# Nanobody mutations against an Actinomadura cold-shock protein

Target, a cold-shock protein from Actinomadura (possibly a single domain): MPAGKVLRFDGIKGRGLITPEEGGAAITVHANDLQGDKYMFRPGAAVSYDIEHGDHGSKAVNVRLLDGDSPAILYALPGEMRDEESTSGDVLSMDEFIQEVTELIIRSMSTLSAEQIMELRTHLARFARSHKWIQE

Starting nanobody, numbered sequentially rather than by an antibody scheme: QVKLQQSGGGLVQPGGSLRLSCAASESISSFNVTGWYRQAPGNQRELVATIFDDGDTYYADSVKGRFTISRDNAKNTVYLQMNNLEPGDTAVYYCNLLREGDDDFSDGYWGQGTQVTVSS

The predicted pose of the binder on its target:
């Protein structure tokens, strides 16, 4: 059963890459083929998957997190937010991103402490910067 | 279809430097993920470094700060600059160019491999 690690996942495009443990080339995964919340599939997360072969390549399907690498702390947050909406938008500055994400979190998860909001938005900003969704 | 020609490798003393090159037979602009892998005897091939078409990079923890990946679309070439080489870097190095299709299927091409040996 193939295993690997998430190399990168682009939440806006809904696809990412897995580095196979056995040493093959990175293999594509689509968000619809993830088993679980797509935000759990962070860079470095250990996963198992099946391989689907097409005419001109391969992709990973039935992708699931392996135990021990799951970030359980996100499930402990009160007022868990599930955002299935995907919006395409302008490239934001870092300051604009922080402001808009903070407002969204406050409106959506009003029971979070200020410390939790600060920590969460820091992780989101780092993630967005790694994908160049924001300009500095 | 796409041919990759690797060059640059060889024998080097610890602390030395090498630059690996991977030249493609056609334009590399369609490959959105390019990277370097290595395989030491008795081990599985491991990802060393990746550069994406947006310029973002990834490095394995064992090479961070010592290796630099780059790509030159005008020369259709991907590079790996390796500094402060250690005996543990001894391996055959492979470049890989990966193209994601519109249907989320991807295909990739491998270079022929080049030996890097760090003497101890």
């Amino acid at each position: 059963m193939p295993a690997g690690k998430v190399l990168r996942f682009d939440g806006i495009k809904g696809r990412g890459l897995i580095t196979p443990e056995e040493g093959g080339a990175a293999i594509t995964v689509h968000a619809n083929d993830l088993q679980g919340d797509k935000y759990m599939f962070r860079p470095g997360a250990a996963v198992s998957y099946d391989i689907e072969h097409g005419d001109h390549g391969s992709k990973a399907v039935n992708v699931r997190l392996l135990d021990g690498d799951s970030p359980a702390i996100l499930y402990a947050l009160p007022g868990e937010m599930r955002d299935e909406e995907s919006t395409s938008g302008d490239v934001l500055s870092m300051d604009e991103f922080i402001q808009e994400v903070t407002e969204l979190i406050i409106r959506s998860m009003s029971t979070l402490s200020a410390e939790q909001i600060m920590e969460l938005r820091t992780h989101l900003a780092r993630f967005a910067r790694s994908h160049k969704w924001i300009q500095e | 279809q796409v041919k990759l020609q690797q060059s640059g490798g060889g024998l080097v003393q610890p602390g030395g430097s090498l630059r690996l090159s991977c030249a493609a037979s056609e334009s590399i602009s369609s490959f959105n993920v390019t990277g370097w892998y290595r395989q030491a005897p008795g081990n599985q091939r491991e990802l060393v470094a990746t550069i994406f078409d947006d310029g973002d990079t990834y490095y394995a923890d064992s090479v961070k700060g010592r290796f630099t990946i780059s790509r030159d679309n005008a020369k259709n070439t991907v590079y790996l600059q390796m500094n402060n080489l250690e005996p543990g870097d001894t391996a055959v190095y492979y470049c890989n160019l990966l193209r994601e299709g519109d249907d989320d299927f991807s295909d990739g091409y491998w270079g022929q491999g080049t030996q890097v040996t760090v003497s101890s």

No binder described here was made or assayed; all structures and binding effects are predictions.

## Design 1

Binder Asp56, salt-bridged to target Arg8, was changed to Gly, and Ser106, hydrogen-bonded to target Thr28 and Ser58, to Ala. Predicted target engagement improved, and this design became the incumbent. Gly56 only grazed Arg8, while Ala106 kept the backbone hydrogen bond with Ser58. Both polar side chains thus appeared dispensable.

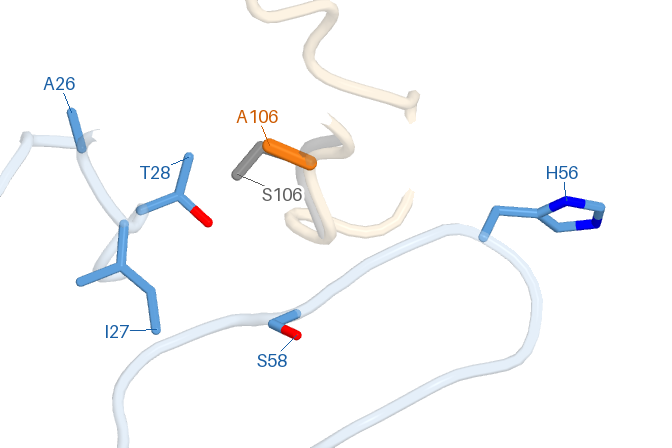
Ser106 to Ala near target Thr28 and Ser58, with the old side chain gray, the new one orange and target residues blue. These views use one predicted model apiece and draw its polar contacts as dashes; some don't hold up in repeat predictions, and the text doesn't count them.

## Design 2

The mutations were Phe31 to Glu, Asp104 to Gly, Phe105 to Tyr and Asp107 to Ala. Phe31 had no stable contact, Asp104 engaged target Arg15, Thr28 and His30, Phe105 lay against target Glu52–Gly54 and Gly57–Lys59, and Asp107 against Gly57. Predicted binding went up, and all four were carried forward. Tyr105 kept its packing and hydrogen-bonded to Glu52, the Gly104 backbone bonded to His30, and binder Asp53 paired with Arg15. Glu31 and Ala107 made little contact. No single mutation could be credited.

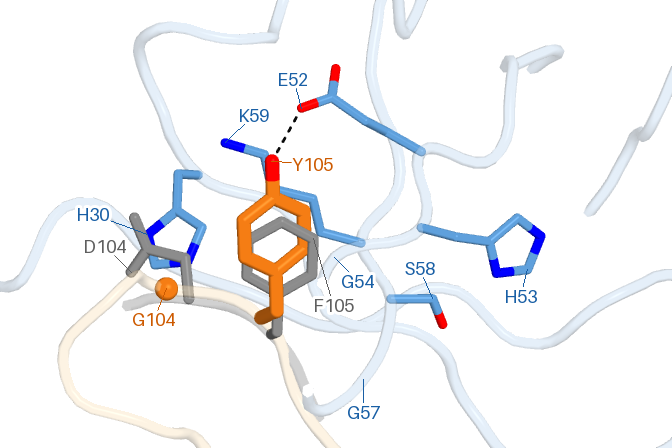
Phe105 to Tyr and Asp104 to Gly near target His30, Glu52 and Lys59.

## Design 3

Asp54, salt-bridged to target Arg8 but near Asp10, was changed to Lys, and Ala107, which brushed target His56 and Gly57, to Leu. The mutant looked like a step backward in the predictions. Leu107 met Gly57, while Lys54 contacted target Ser93, Glu96 and Gln99 and approached the like-charged Lys13. Losing the Arg8 bridge, along with binder Asp53's bridge to Arg15, probably hurt.

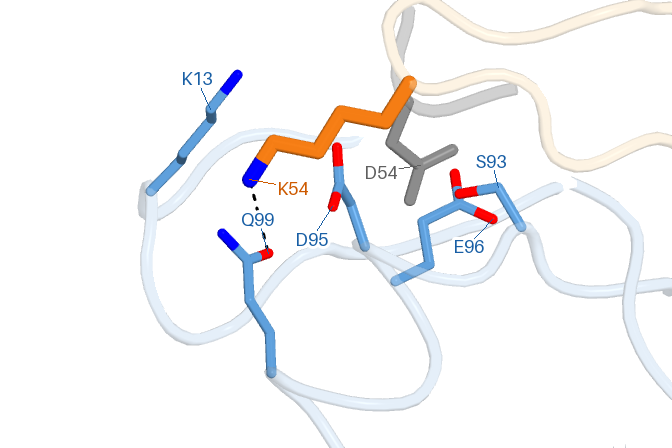
Asp54 to Lys near target Lys13, Glu96 and Gln99, with the old binder superposed on the new pose.

## Design 4

Phe52, resting on target Leu7, Arg8 and Leu17, was changed to Tyr, and Tyr105, spanning the target's Glu52–Lys59 segment, to Asn. Predicted binding worsened sharply. Tyr52 lost Leu7, and Asn105 reached only Gly57–Lys59. Reduced packing at either site could have been responsible.

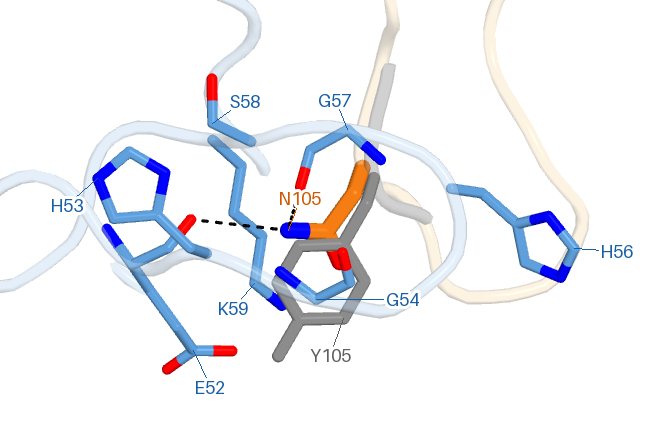
Tyr105 to Asn beside target Glu52–Gly54 and His56–Lys59.

## Design 5

Phe52, on target Leu7, Arg8 and Leu17, was changed to His, and Asn96, just touching target Ala25, to Arg. Modelled engagement was reduced relative to the incumbent. Arg96 contacted Ala25 and the Ala26 backbone. His52 hydrogen-bonded to Arg8 but left both leucines, suggesting that polar gains did not offset the lost hydrophobic contact.

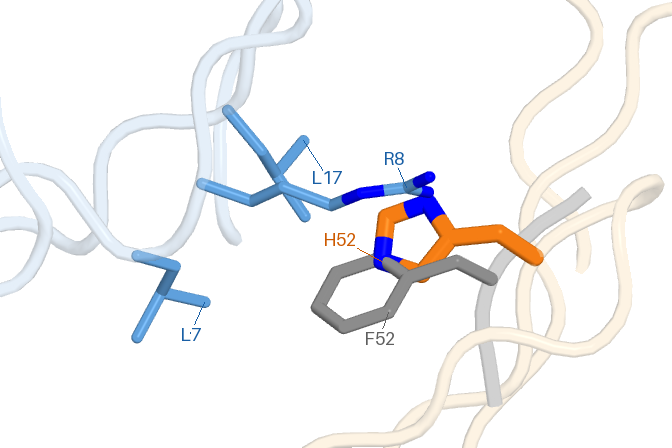
Phe52 to His near target Leu7, Arg8 and Leu17.

## Design 6

Leu98, in light contact with target Leu17 and Ala26, was changed to Trp. Predicted binding went down steeply. Trp98 lay against target Thr28 instead, and the indole may have been too bulky for this site.

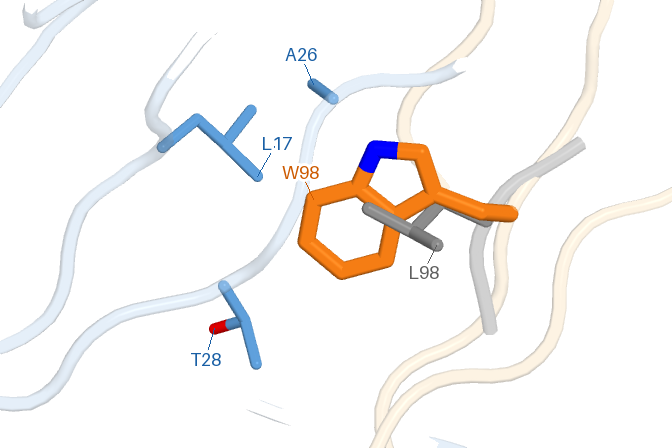
Leu98 to Trp near target Leu17, Ala26 and Thr28.

## Design 7

Tyr105, which covered the target's Glu52–Lys59 segment and hydrogen-bonded to Glu52, was changed to Pro. Computationally, this was a large step backward. Pro105 retained Gly57–Lys59 but lost Glu52–Gly54, probably because its small ring could not span both stretches. Proline may also have constrained CDR3.

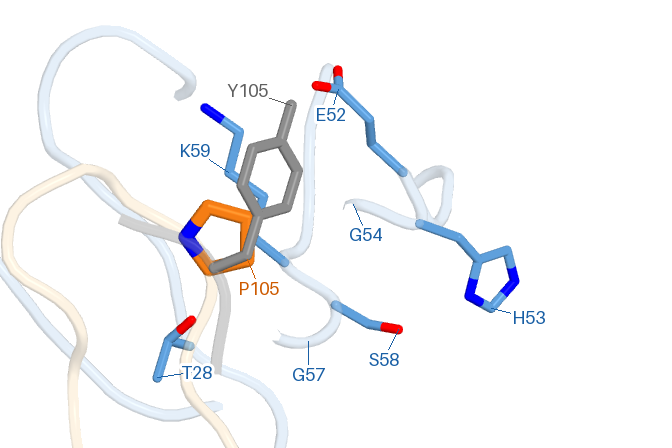
Tyr105 to Pro beside target Glu52–Gly54 and Gly57–Lys59.

## Design 8

The mutations were Phe52 to Ser, Asp53 to Asn, Tyr105 to Met and Ala107 to Phe. The old residues had respectively contacted target Leu7, Arg8 and Leu17; Arg15; the Glu52–Lys59 segment; and, lightly, His56 and Gly57. Predicted binding worsened greatly. Met105 preserved the packing without the hydrogen bond, and Phe107 met Gly57. Ser52 only grazed Arg8, and binder positions 53 and 54 lost their salt bridges, so weakened CDR2 contacts plausibly contributed.

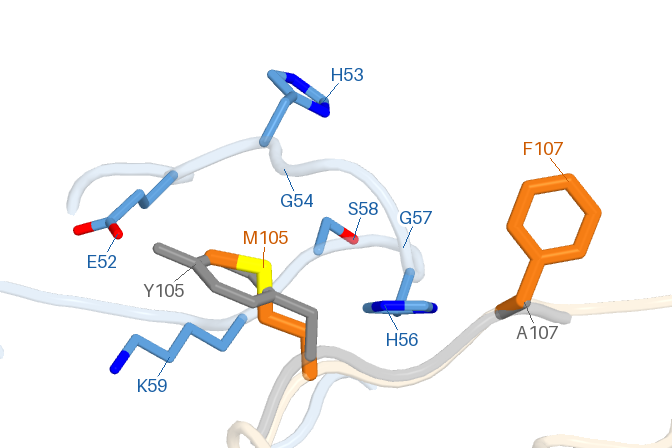
Tyr105 to Met and Ala107 to Phe near target Glu52, Gly57 and Lys59.

## Design 9

Ala106, set against target Thr28 and backbone-bonded to Ser58, was changed to Phe. Predicted engagement fell far below the incumbent's. Phe106 kept both contacts and added target Arg15, but binder Val33 lost target Leu17. The ring may have wedged the surfaces apart.

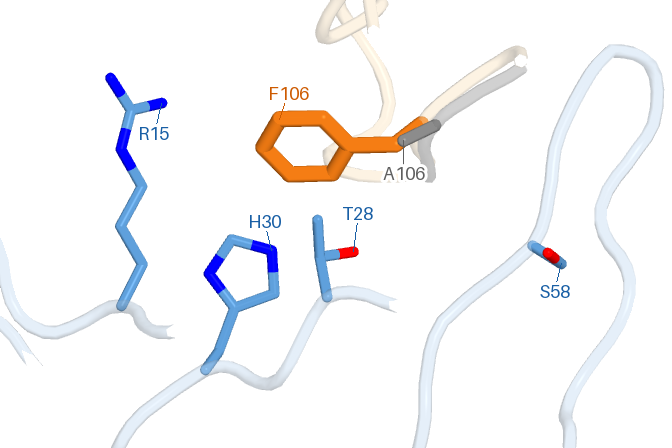
Ala106 to Phe near target Arg15, Thr28 and Ser58.

## Design 10

Phe52, on target Leu7, Arg8 and Leu17, was changed to Val, and Ala106, on target Thr28 and Ser58, to Pro. Predicted binding went down drastically, and the complex could not be modelled reliably. Valine offers less surface, and proline lacks the amide hydrogen that the Ser58 bond may have needed, but both explanations remained tentative.

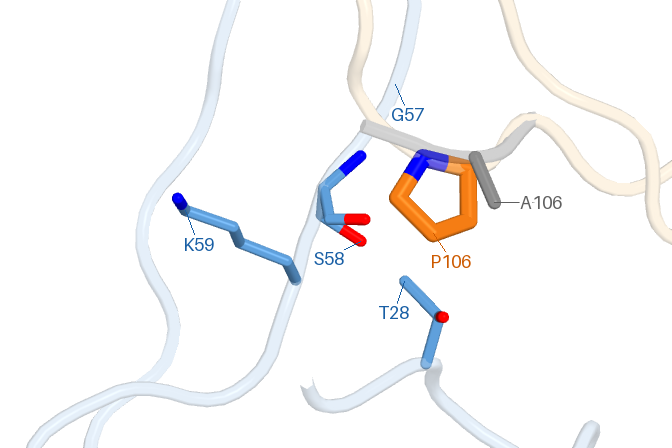
Ala106 to Pro near target Thr28 and Ser58, with the variant superposed on the earlier design's pose.

## Design 11

Phe52, contacting target Leu7, Arg8 and Leu17, was changed to His alone. In the model, the mutant looked like a setback. His52 kept Arg8 and Leu17 and gained a hydrogen bond to Arg8, but lost Leu7. Every replacement modelled here had lost that leucine, suggesting that this contact mattered.

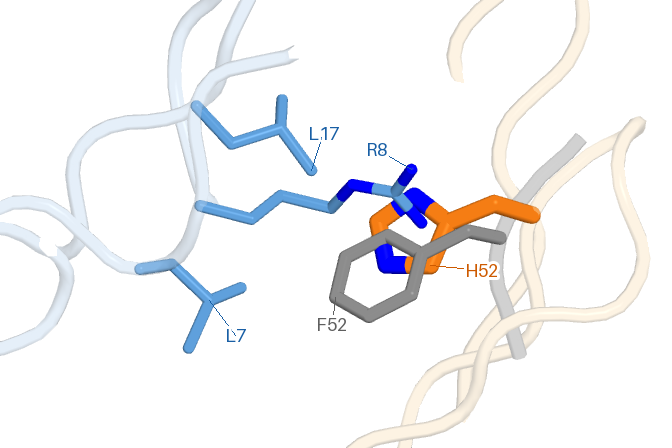
Phe52 to His beside target Leu7, Arg8 and Leu17.

## Design 12

Leu98, grazing target Leu17 and Ala26, was changed to Ile. Predicted binding held, and the incumbent was retained. Ile98 rested on Ala26, consistent with a site that accepted leucine-sized side chains but not tryptophan.

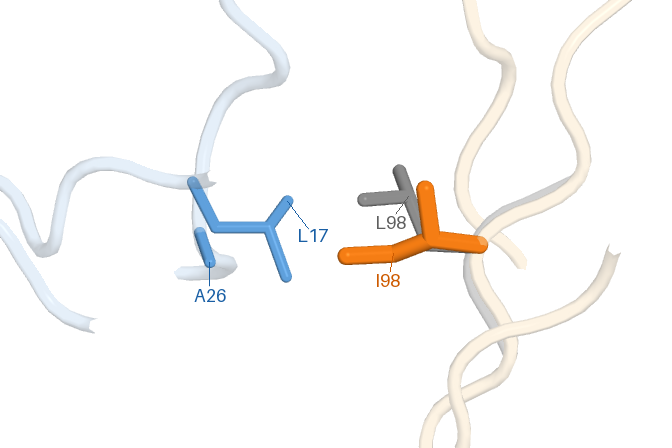
Leu98 to Ile near target Leu17 and Ala26.

## Design 13

Gly108, which had no stable target contact, was changed to Ser. Computed engagement improved, giving a new incumbent. Ser108 only brushed target Ala25, too little to explain the gain; replacing glycine may have steadied CDR3.

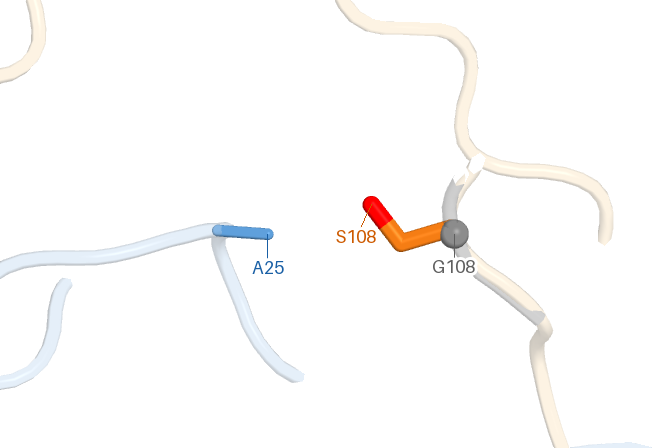
Gly108 to Ser near target Ala25.

## Design 14

Asn32, a CDR1 residue without persistent target contact, was changed to Asp. Predicted binding went up, and the mutation was kept. Asp32 made no lasting contact either. Longer-range attraction to target Lys13 and Arg15 was a possible but unproven explanation.

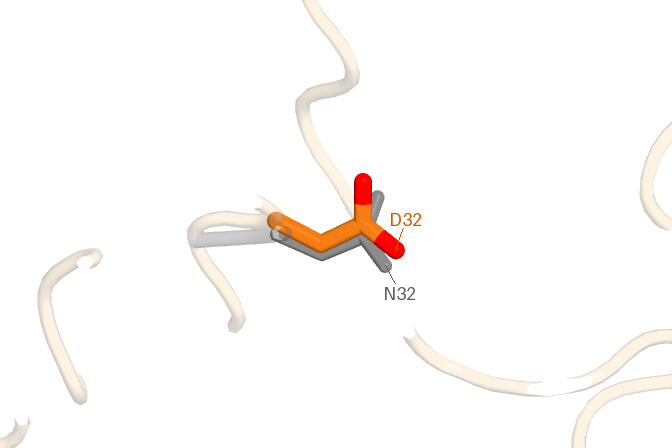
Asn32 to Asp, with no target residue close enough to be drawn.

## Design 15

Asp54, paired with target Arg8 and close to Asp10, was changed to Glu. The predictions made this look like a step backward. Glu54 paired with target Lys13 instead, and binder Asp53 lost Arg15. As with lysine, the Arg8 bridge disappeared, suggesting that length mattered as well as charge.

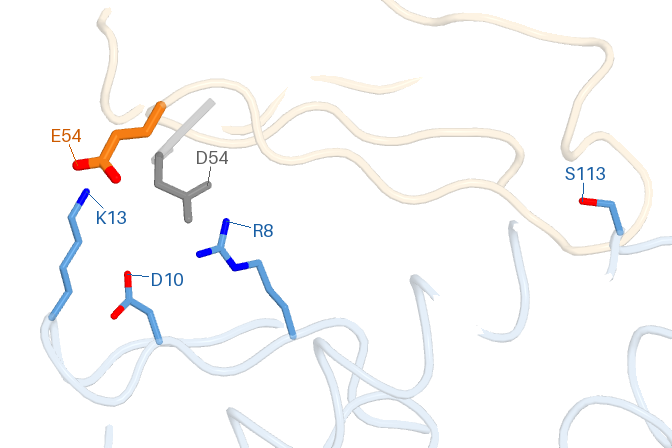
Asp54 to Glu near target Arg8, Asp10 and Lys13.

## Design 16

Phe52, on target Leu7, Arg8 and Leu17, was changed to Trp, and Tyr105, hydrogen-bonded to target Glu52, to Phe. Predicted binding worsened. Trp52 lost Leu7, Phe105 kept its packing without the hydrogen bond, and binder Asp53 lost target Arg15. Any of these losses could have contributed.

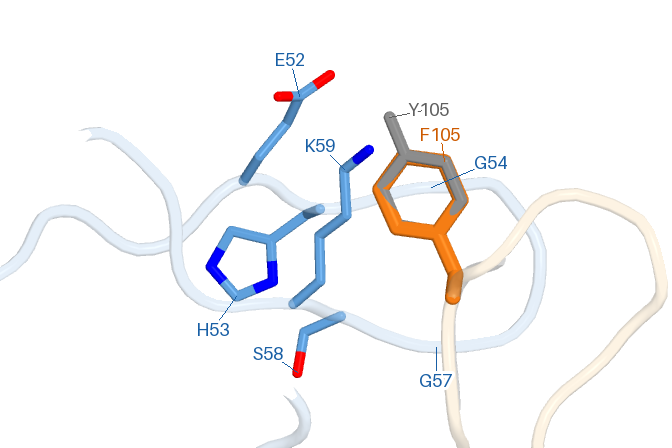
Tyr105 to Phe beside target Glu52–Gly54 and Gly57–Lys59.

## Design 17

Asp53, salt-bridged to target Lys13 and Arg15 but near Asp10, was changed to Ser. Predicted engagement was comparable to that of the incumbent, which stayed. Ser53 only skimmed the two basic residues; relief of repulsion from Asp10 may have balanced the lost bridges.

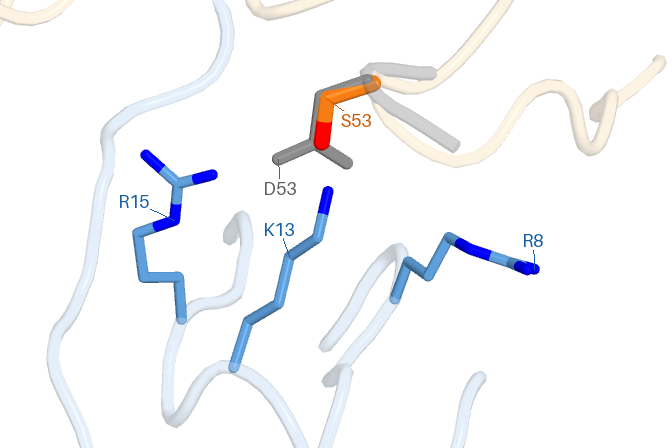
Asp53 to Ser near target Arg8, Lys13 and Arg15.

## Design 18

Gly104, backbone-bonded to target His30, was changed to Glu. Predicted binding stayed about level, and the mutation was not adopted. Glu104 lay against His30 and paired with target Lys59, but approached target Asp33, while binder Glu100 lost its bond to target Thr28. These effects may have cancelled.

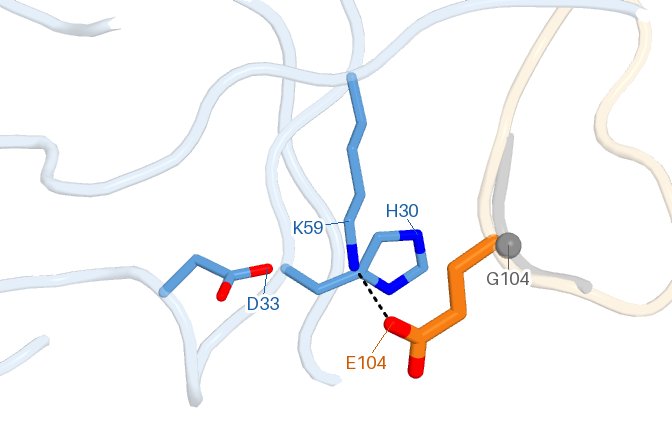
Gly104 to Glu near target His30, Asp33 and Lys59.

## Overall best design

Design 14 was the best overall: QVKLQQSGGGLVQPGGSLRLSCAASESISSEDVTGWYRQAPGNQRELVATIFDDGGTYYADSVKGRFTISRDNAKNTVYLQMNNLEPGDTAVYYCNLLREGDDGYAASYWGQGTQVTVSS

It carried Glu31, Asp32, Gly56, Gly104, Tyr105, Ala106, Ala107 and Ser108. Its interface was modelled confidently, and its predicted binding far exceeded that of the starting nanobody.

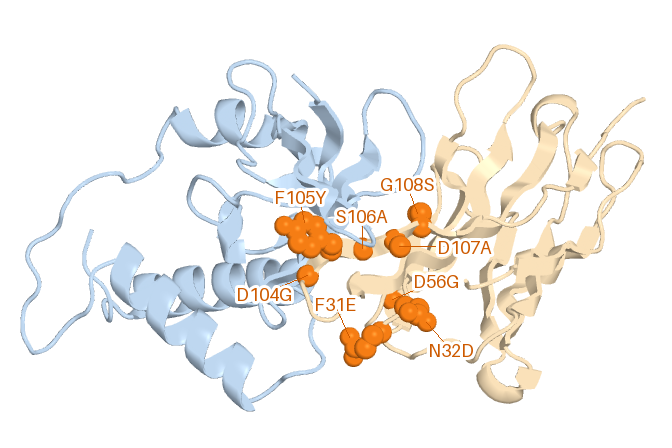
The final complex, with the target pale blue, the binder pale orange and side chains differing from the start as orange spheres.

## What the predictions favored

The predictions favored two hydrophobic anchors on the binder: Phe52 on target Leu7, Arg8 and Leu17, and Tyr105 across the target's Glu52–Lys59 segment. Position 106 suited a small residue that preserved the backbone bond to target Ser58, and position 98 a medium aliphatic one. Framework residues Tyr37, Gln44, Arg45 and Trp110 contacted the target's Glu22–Ala26 loop but were never varied.

Acidic binder residues complemented the target's basic patch, with Asp54 on Arg8 and Glu31 and Glu100 on Arg15, although Asp53 was replaceable. Asp32 and Ser108 each helped with little or no direct contact.

The predictions argued against replacing Phe52 or Asp54, shortening residue 105, placing bulky aromatics at 98 or 106, and introducing proline at 105 or, less certainly, 106.